# Fitting a nanobody to the surface of TsaE

An aspartate projects from a short helix beside a patch of hydrophobic side chains on our target, the tRNA threonylcarbamoyladenosine biosynthesis protein TsaE from Bacillota. We follow a 117-residue nanobody modelled against this site. Every structure and binding outcome here is a prediction, with no affinity measurement behind it.

Target sequence: MRTVRIRNERETGEFGRQLAEQLNPGDIVALVGDLGTGKTTLTRAIARGLGVTEPVTSPTFTIVKEYRSGRIPLFHFDVYRLKDGEELLETGAQEYFDAGGVCVIEWADQIAELLPDETKVIFISYGEQEGERICQCTF

Starting nanobody: EVQLVESGGGLVQPGRSLTLSCAASGSNSNLLDAGWYRQAPGKQRELVAAILNGGTAYADSVKGRFTISRDNAKNSIYLQMNSLRPEDTALYYCARFSSRNGGYPYWGQGTQVTVSS

Modelled complex:
């Protein structure tokens, strides 16, 4: 368990690269934070750390998007529009949890009831200085 | 709609302990995704401890001293605060994370903790 202070986008990139080095097939990363805290920016940094070459965008309407160009398949979720975990189950997208890749889930609190206990959670909040973010990790 | 009620604040001497409680009520009021924030005078509100399902995280300033826990039967979360210091003095808020509230958590009214000799 650790806290990471991020002062700018370059440090987000470094943190995302370090996170990617720790990720293995089957890992789920849950990003929880208010609007504008940088969840998608961190997801892009993780994706680059995995070696993903295509542009990474939040799949707000499609729920999940696959990226297979890196060393591990990346399944990027945005569950903002879902009511709860039951709606995710109706789409079948939870099947990616067992598909041998890494799941990165933006707005993961919306589906908290479906997340395994071993989920790697990052709570992202604003810091005291302008541009600063605080990442508080369960791992 | 979720209602959050904090309790357990008070005046304590440095080195002592307090337990804060937060009870949730209302439809769909589970606390699987909740946390404790605090705000000292003149400072921004900071996340102190959070829980998502079974995972917990803490601010560096409270690690090893504070513990968040959840009791599903009572639909409540707790903050056990040990080895309290004067710098822990703040208004403590329970919050439930909710993306649908414009990206802002639902908040309680807060409970004051004052650590003074």
């Amino acid at each position: 368990m650790r806290t990471v202070r991020i002062r700018n986008e370059r440090e987000t990139g470094e943190f995302g690269r370090q996170l990617a080095e720790q990720l293995n097939p089957g890992d789920i990363v849950a990003l929880v934070g208010d609007l504008g805290t940088g969840k998608t920016t961190l997801t892009r940094a993780i994706a680059r750390g995995l070696g993903v070459t295509e542009p990474v965008t939040s799949p707000t309407f499609t729920i999940v998007k696959e990226y297979r160009s890196g060393r591990i398949p990346l399944f990027h979720f945005d569950v903002y529009r879902l009511k709860d975990g039951e709606e995710l189950l109706e789409t079948g997208a939870q099947e990616y949890f067992d598909a041998g890749g890494v799941c990165v889930i933006e707005w993961a609190d919306q589906i908290a009831e479906l997340l395994p206990d071993e989920t790697k959670v990052i709570f992202i909040s604003y810091g005291e200085q302008e541009g600063e973010r605080i990442c508080q990790c369960t791992f | 709609e979720v209602q959050l009620v904090e309790s357990g604040g008070g005046l304590v001497q440095p080195g002592r302990s307090l337990t804060l409680s937060c009870a949730a009520s209302g439809s769909n009021s589970n606390l699987l995704d909740a946390g404790w924030y605090r705000q000292a005078p003149g400072k921004q509100r900071e996340l102190v401890a959070a829980i998502l399902n079974g995972g917990t995280a803490y601010a560096d300033s409270v690690k090893g001293r504070f513990t968040i826990s959840r009791d599903n039967a009572k639909n409540s979360i707790y903050l056990q605060m040990n080895s309290l210091r004067p710098e822990d003095t703040a208004l403590y808020y329970c919050a439930r994370f909710s993306s649908r509230n414009g990206g802002y958590p639902y908040w309680g009214q807060g409970t004051q903790v004052t650590v003074s000799s």

Numbering runs sequentially along each chain, without an antibody scheme. The aspartate is target D109, and the patch includes V32, L115, V121 and F123. Initially, binder L52 in CDR2 and F97 in CDR3 cover the patch, while D33 in CDR1 lies near the aspartate. Each variant is built from, and compared with, the best design so far.

## 1. R100L+Y104P

With R100L+Y104P in CDR3, the nanobody is a much poorer predicted binder. Originally, R100 rests against target K83 and Y104 grazes target D34. The variant cannot be placed reliably, so its contacts are unknown.

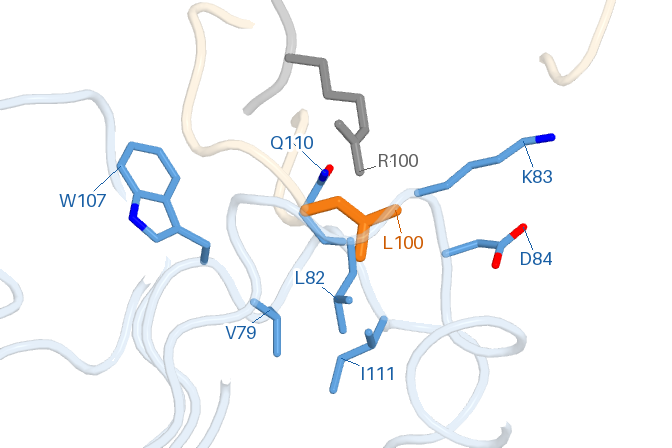
R100L overlaid on the earlier pose near target K83 and Q110, with the old side chain gray, the new one orange and target residues blue. Each close-up shows one of several predicted models, with close polar atoms joined by dashes; the discussion ignores those that don't recur across predictions.

## 2. N53W+R100W

N53W+R100W also makes a far poorer predicted binder. In CDR2, N53 hydrogen-bonds to the backbone of target L115. Tryptophan may be too bulky for that role, but there is no dependable pose to check.

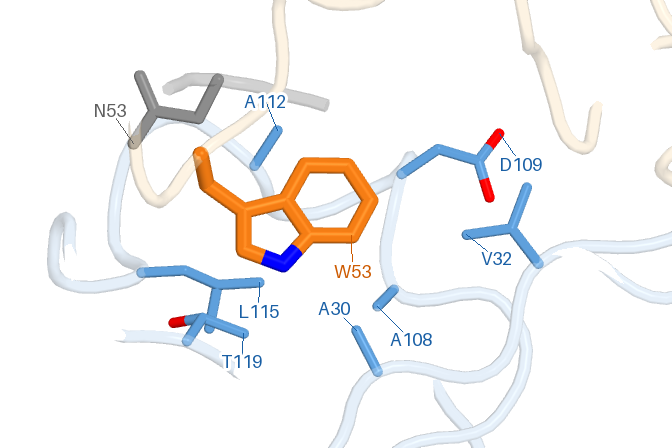
N53W near target D109, A112 and L115.

## 3. A59R+R100Y+G103D

A59R+R100Y+G103D gives a much poorer predicted binder, with no settled pose. Beforehand, A59 in CDR2 skims target T3 and Q136, and G103 in CDR3 skims target D34, L35 and W107. The new aspartate could be repelled by target D34.

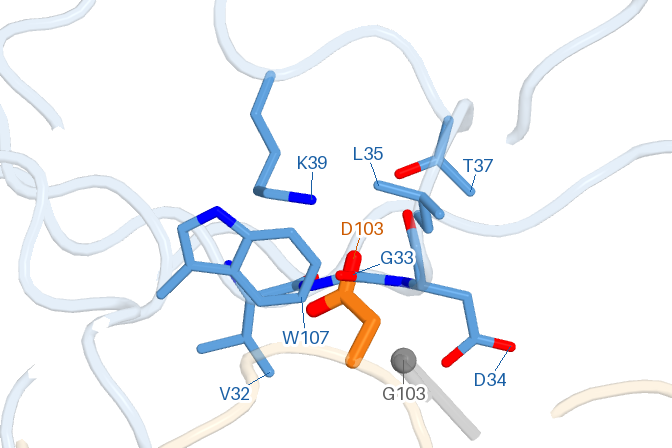
G103D overlaid on the earlier pose near target D34, L35 and W107.

## 4. I51A+R100E

The I51A+R100E variant is a far poorer predicted binder and has no reliable placement. I51 in CDR2 hardly reaches target F123, so its role may be structural. Every variant so far replaces R100, but never alone, which leaves the arginine's importance unproven.

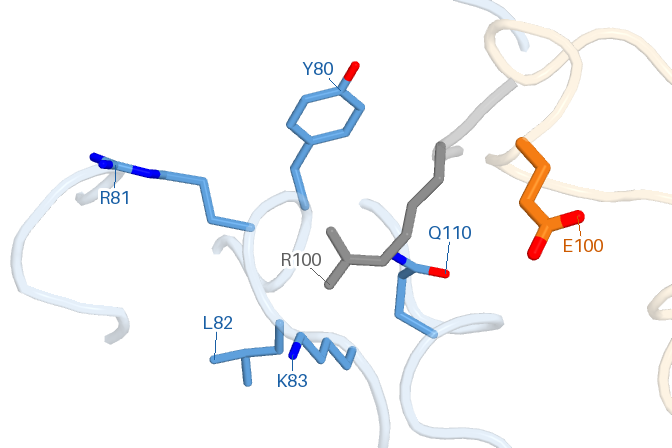
R100E near target Y80, K83 and Q110.

## 5. A57L+S98T

A much poorer predicted binder results from A57L+S98T. A57 in CDR2 fits against target F123 and Q136, while S98 in CDR3 brushes target D109. Leucine might crowd the target's strands, though the new arrangement is too uncertain to tell.

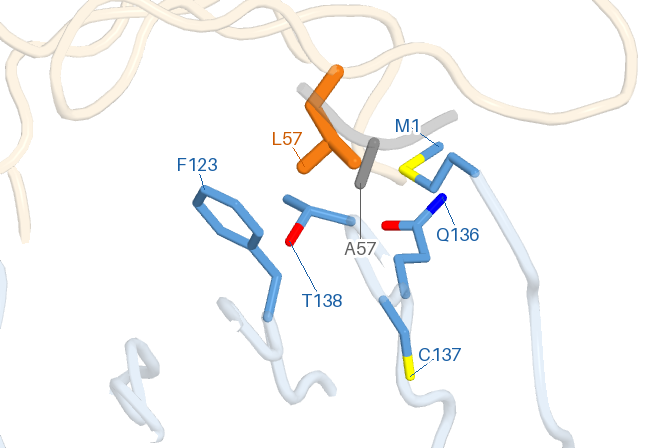
A57L near target F123, Q136 and T138.

## 6. G55N+S99A+Y104K

G55N+S99A+Y104K is a much better predicted binder and becomes the best design so far. In CDR2, G55 only grazes target T138, whereas N55 hydrogen-bonds to the backbone of target P116 and lies against D117.

In CDR3, A99 keeps serine's contacts with target W107 and Q110 and exchanges Y80 for D109, which it hydrogen-bonds through its own backbone. K104, like the tyrosine, scarcely meets target D34. Binder L52 and A57 lose their packing against target F123. The new hydrogen bonds plausibly outweigh that loss, but no single substitution can take the credit.

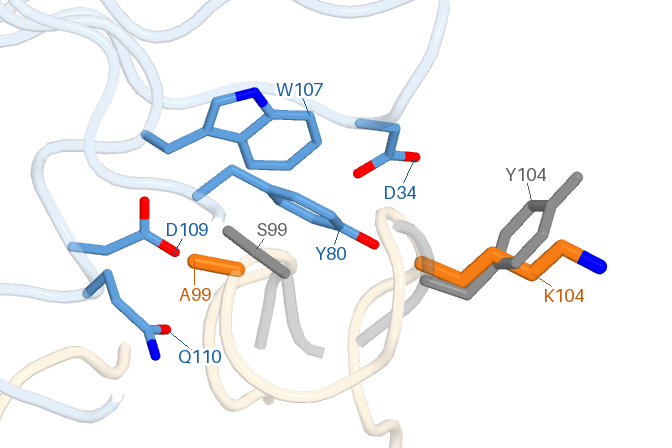
S99A and Y104K with target D34, W107, D109 and Q110.

## 7. D33R+A99Y+G103V

Adding D33R+A99Y+G103V produces a far poorer predicted binder. R33 replaces a like-charge pairing with a salt bridge to target D109. However, the pose shifts: Y99 lies toward target V32, G33 and D34, abandoning D109 and Q110, and V103 loses glycine's backbone hydrogen bond to target L35. An attractive salt bridge does not guarantee a better interface.

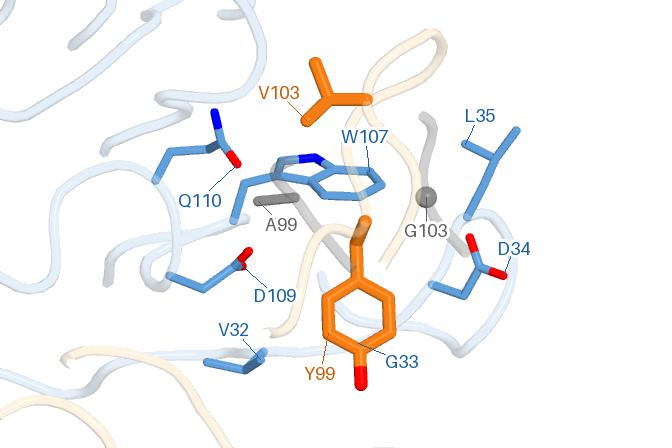
A99Y and G103V with target D34, L35 and W107.

## 8. L32M+G54V

L32M+G54V yields a better predicted binder, and both substitutions carry forward. Glancing contacts become packing contacts: M32 in CDR1 against target E113, and V54 in CDR2 against target D117. Even acidic residues offer carbon atoms for such packing. Binder N55 also moves its hydrogen bond from the backbone of target P116 to that of D117.

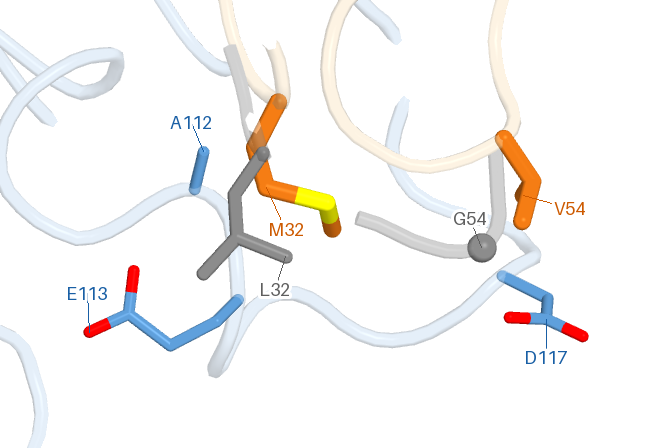
L32M and G54V with target A112, E113 and D117.

## 9. D33N+A57T

With D33N+A57T, we get a much poorer predicted binder. N33 removes the negative charge beside target D109 and bonds to its backbone. T57 keeps target F123 but trades Q136 for M1 and T138. Meanwhile, binder L52 loses its packing against target D109 and L115, suggesting that CDR2 sits less snugly.

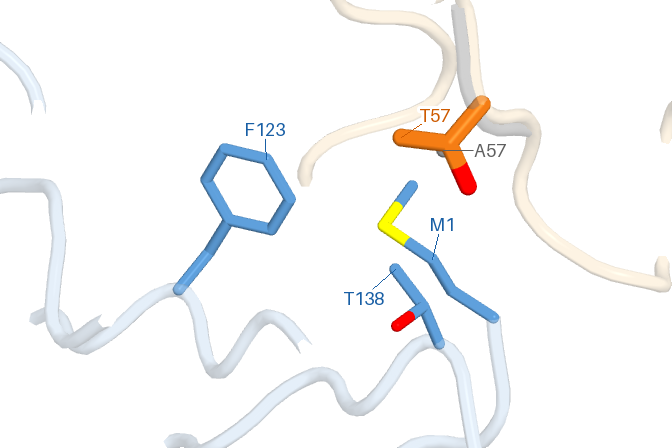
A57T near target M1, F123 and T138, with the old binder overlaid on the new pose.

## 10. N53W+T56Y+G103V

N53W+T56Y+G103V is a far poorer predicted binder. W53 leans on target A112 and E113 but gives up asparagine's hydrogen bonds to the backbone of target A112 and L115. Neither Y56 in CDR2 nor V103 holds a steady contact, and the bond to target L35 disappears again. Added bulk seems a poor exchange for these hydrogen bonds.

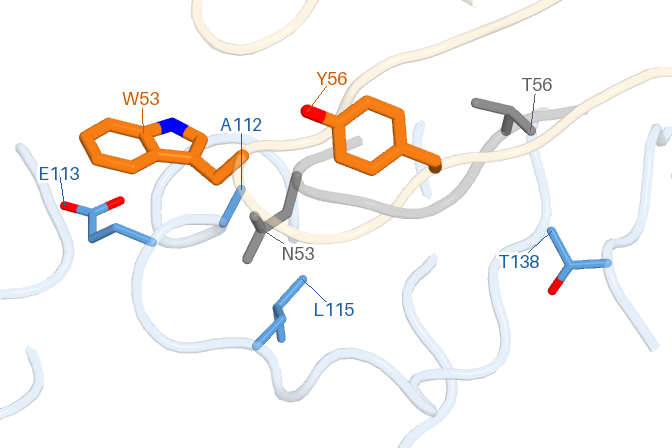
N53W and T56Y with target A112, E113, L115 and T138.

## 11. L52I+V54I+F97I

Introducing L52I+V54I+F97I leaves a much poorer predicted binder with no trustworthy pose. Before the change, L52 spans the hydrophobic patch, F97 meets target V32, D109 and F123, and V54 meets target D117. All three positions stay hydrophobic, so shape probably matters at one or more of them.

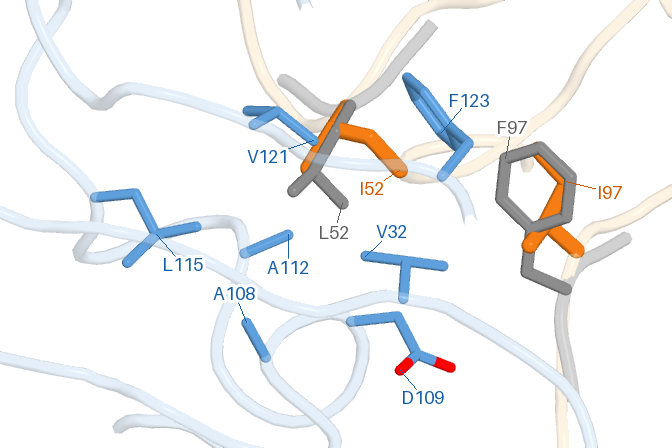
L52I and F97I with target V32, L115, V121 and F123.

## 12. N55G+A99S

N55G+A99S restores two starting residues and makes a far poorer predicted binder, whose placement is uncertain. Glycine cannot supply N55's side-chain bonds to the backbone of target D117 and T119, and serine adds a hydroxyl where A99 meets target W107. K104 remains, so the gain in variant 6 likely owes something to N55, A99 or both.

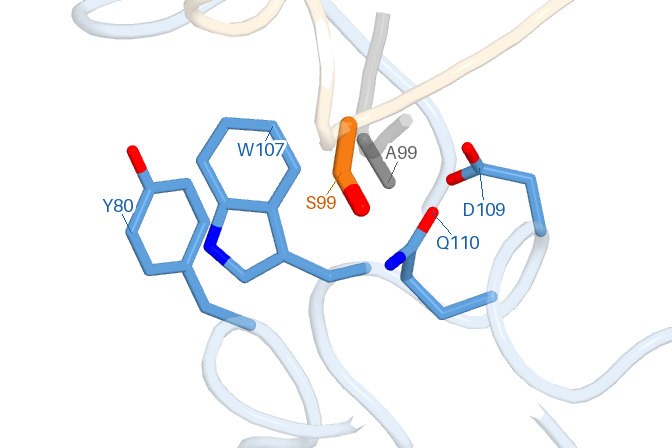
A99S near target Y80, W107, D109 and Q110.

## 13. L52M+R100K

The L52M+R100K variant is a much poorer predicted binder. M52 retains most of leucine's partners but exchanges target L115 for A108. K100 settles against target Q110, which R100 by now only brushes. Binder N53 loses its packing against target A112, and N55 its bond to target T119, so methionine may disturb the surrounding loop.

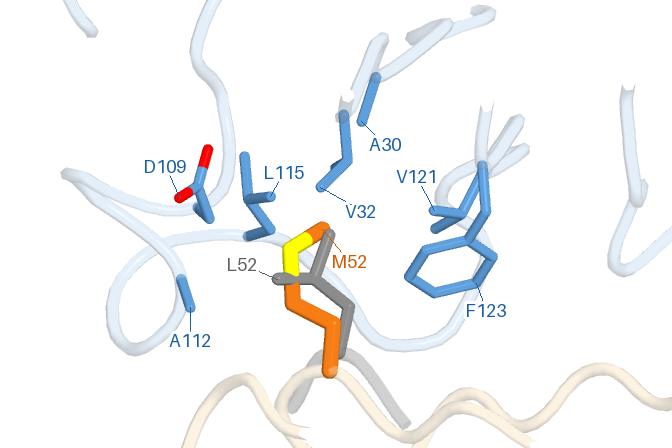
L52M near target V32, A112, L115 and F123.

## 14. D33A+R100Q

D33A+R100Q gives a better predicted binder, now the best design so far. A33 still sits against target D109, without the like charge, while Q100 lightly touches target L82, K83 and Q110. Binder L52 gains target A108 and A99 gains target Y80, although M32 loses its packing against target E113.

Relief of repulsion is a plausible cause, but variants 7 and 9 also remove that charge. Alanine's small size, or the accompanying substitutions, may make the difference. Arginine at position 100 is evidently dispensable here.

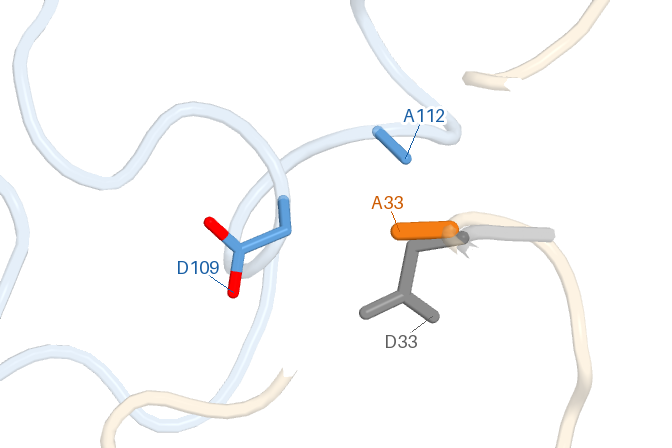
D33A beside target D109 and A112.

## 15. I51M+N55E+A59Q

I51M+N55E+A59Q, all in CDR2, makes a poorer predicted binder. M51 and Q59 remain marginal to the interface. E55 keeps the packing against target V121 and T138 but loses the bonds to the backbone of target D117 and T119. A likely reason is that glutamate lacks asparagine's hydrogen-bond donor.

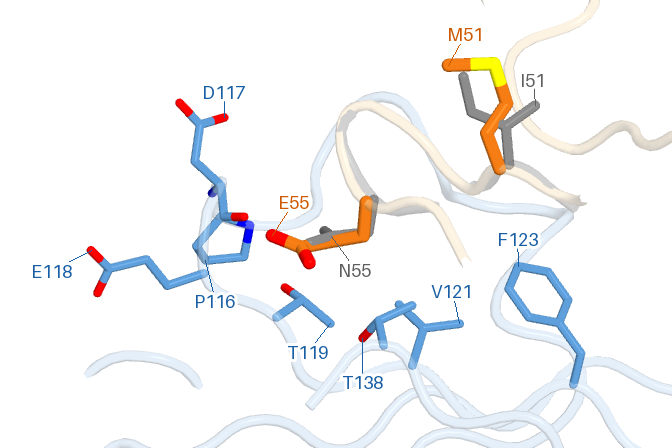
N55E and I51M with target D117, T119, V121 and F123.

## 16. N28T+V54K+S98D

A poorer predicted binder comes from N28T+V54K+S98D. In CDR1, T28 loses a faint contact with target K83. K54 hardly reaches target D117 despite their opposite charges, and neighbouring N55 loses its bonds to the target backbone. D98 loses serine's backbone hydrogen bond to target D109, perhaps through charge repulsion.

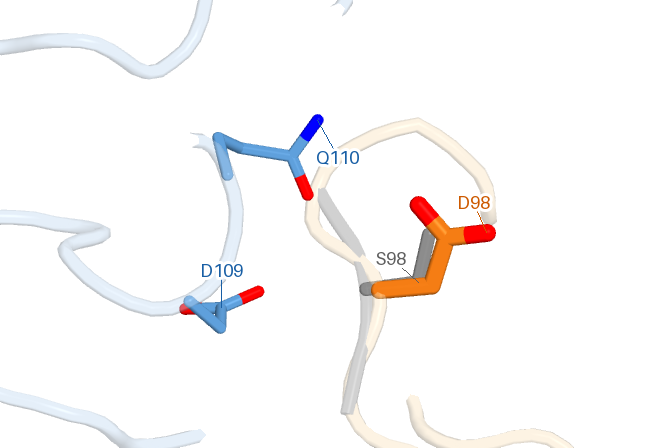
S98D beside target D109 and Q110.

## What the predictions favor

The overall best is variant 14, a much better predicted binder than the start, with a confidently modelled interface. It carries L32M+D33A+G54V+G55N+S99A+R100Q+Y104K.

Final nanobody: EVQLVESGGGLVQPGRSLTLSCAASGSNSNLMAAGWYRQAPGKQRELVAAILNVNTAYADSVKGRFTISRDNAKNSIYLQMNSLRPEDTALYYCARFSAQNGGKPYWGQGTQVTVSS

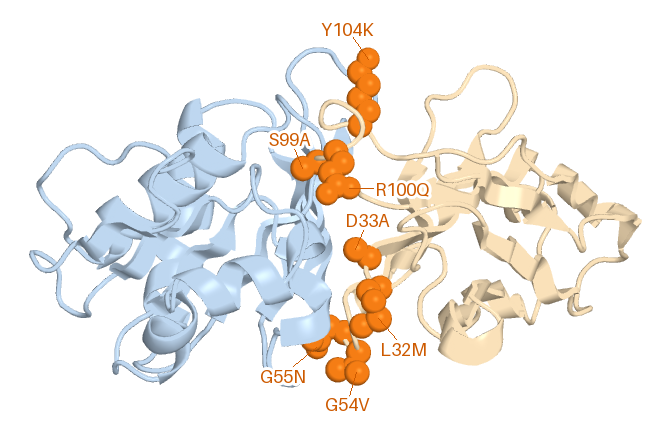
The final complex, with the target pale blue, the binder pale orange and side chains that differ from the start as orange spheres.

Because no substitution is tested alone, the preferences at each position are inferences. The predictions favor a hydrophobic centre of binder L52 and F97 over target V32 and F123, flanked by L47, A50 and a small A57. At its edge, they favor asparagines at binder positions 53 and 55 to hydrogen-bond with the target backbone, and valine between them against target D117.

Around target D109, small uncharged residues fare best: binder A33, S98 and A99. Glycine at 103 lets the binder's backbone pair with target L35. The changes to avoid are acidic side chains beside target D109, extra bulk at binder positions 57, 99 and 103, reshaping of the leucine and phenylalanine at the centre, and loss of either asparagine's hydrogen bonds.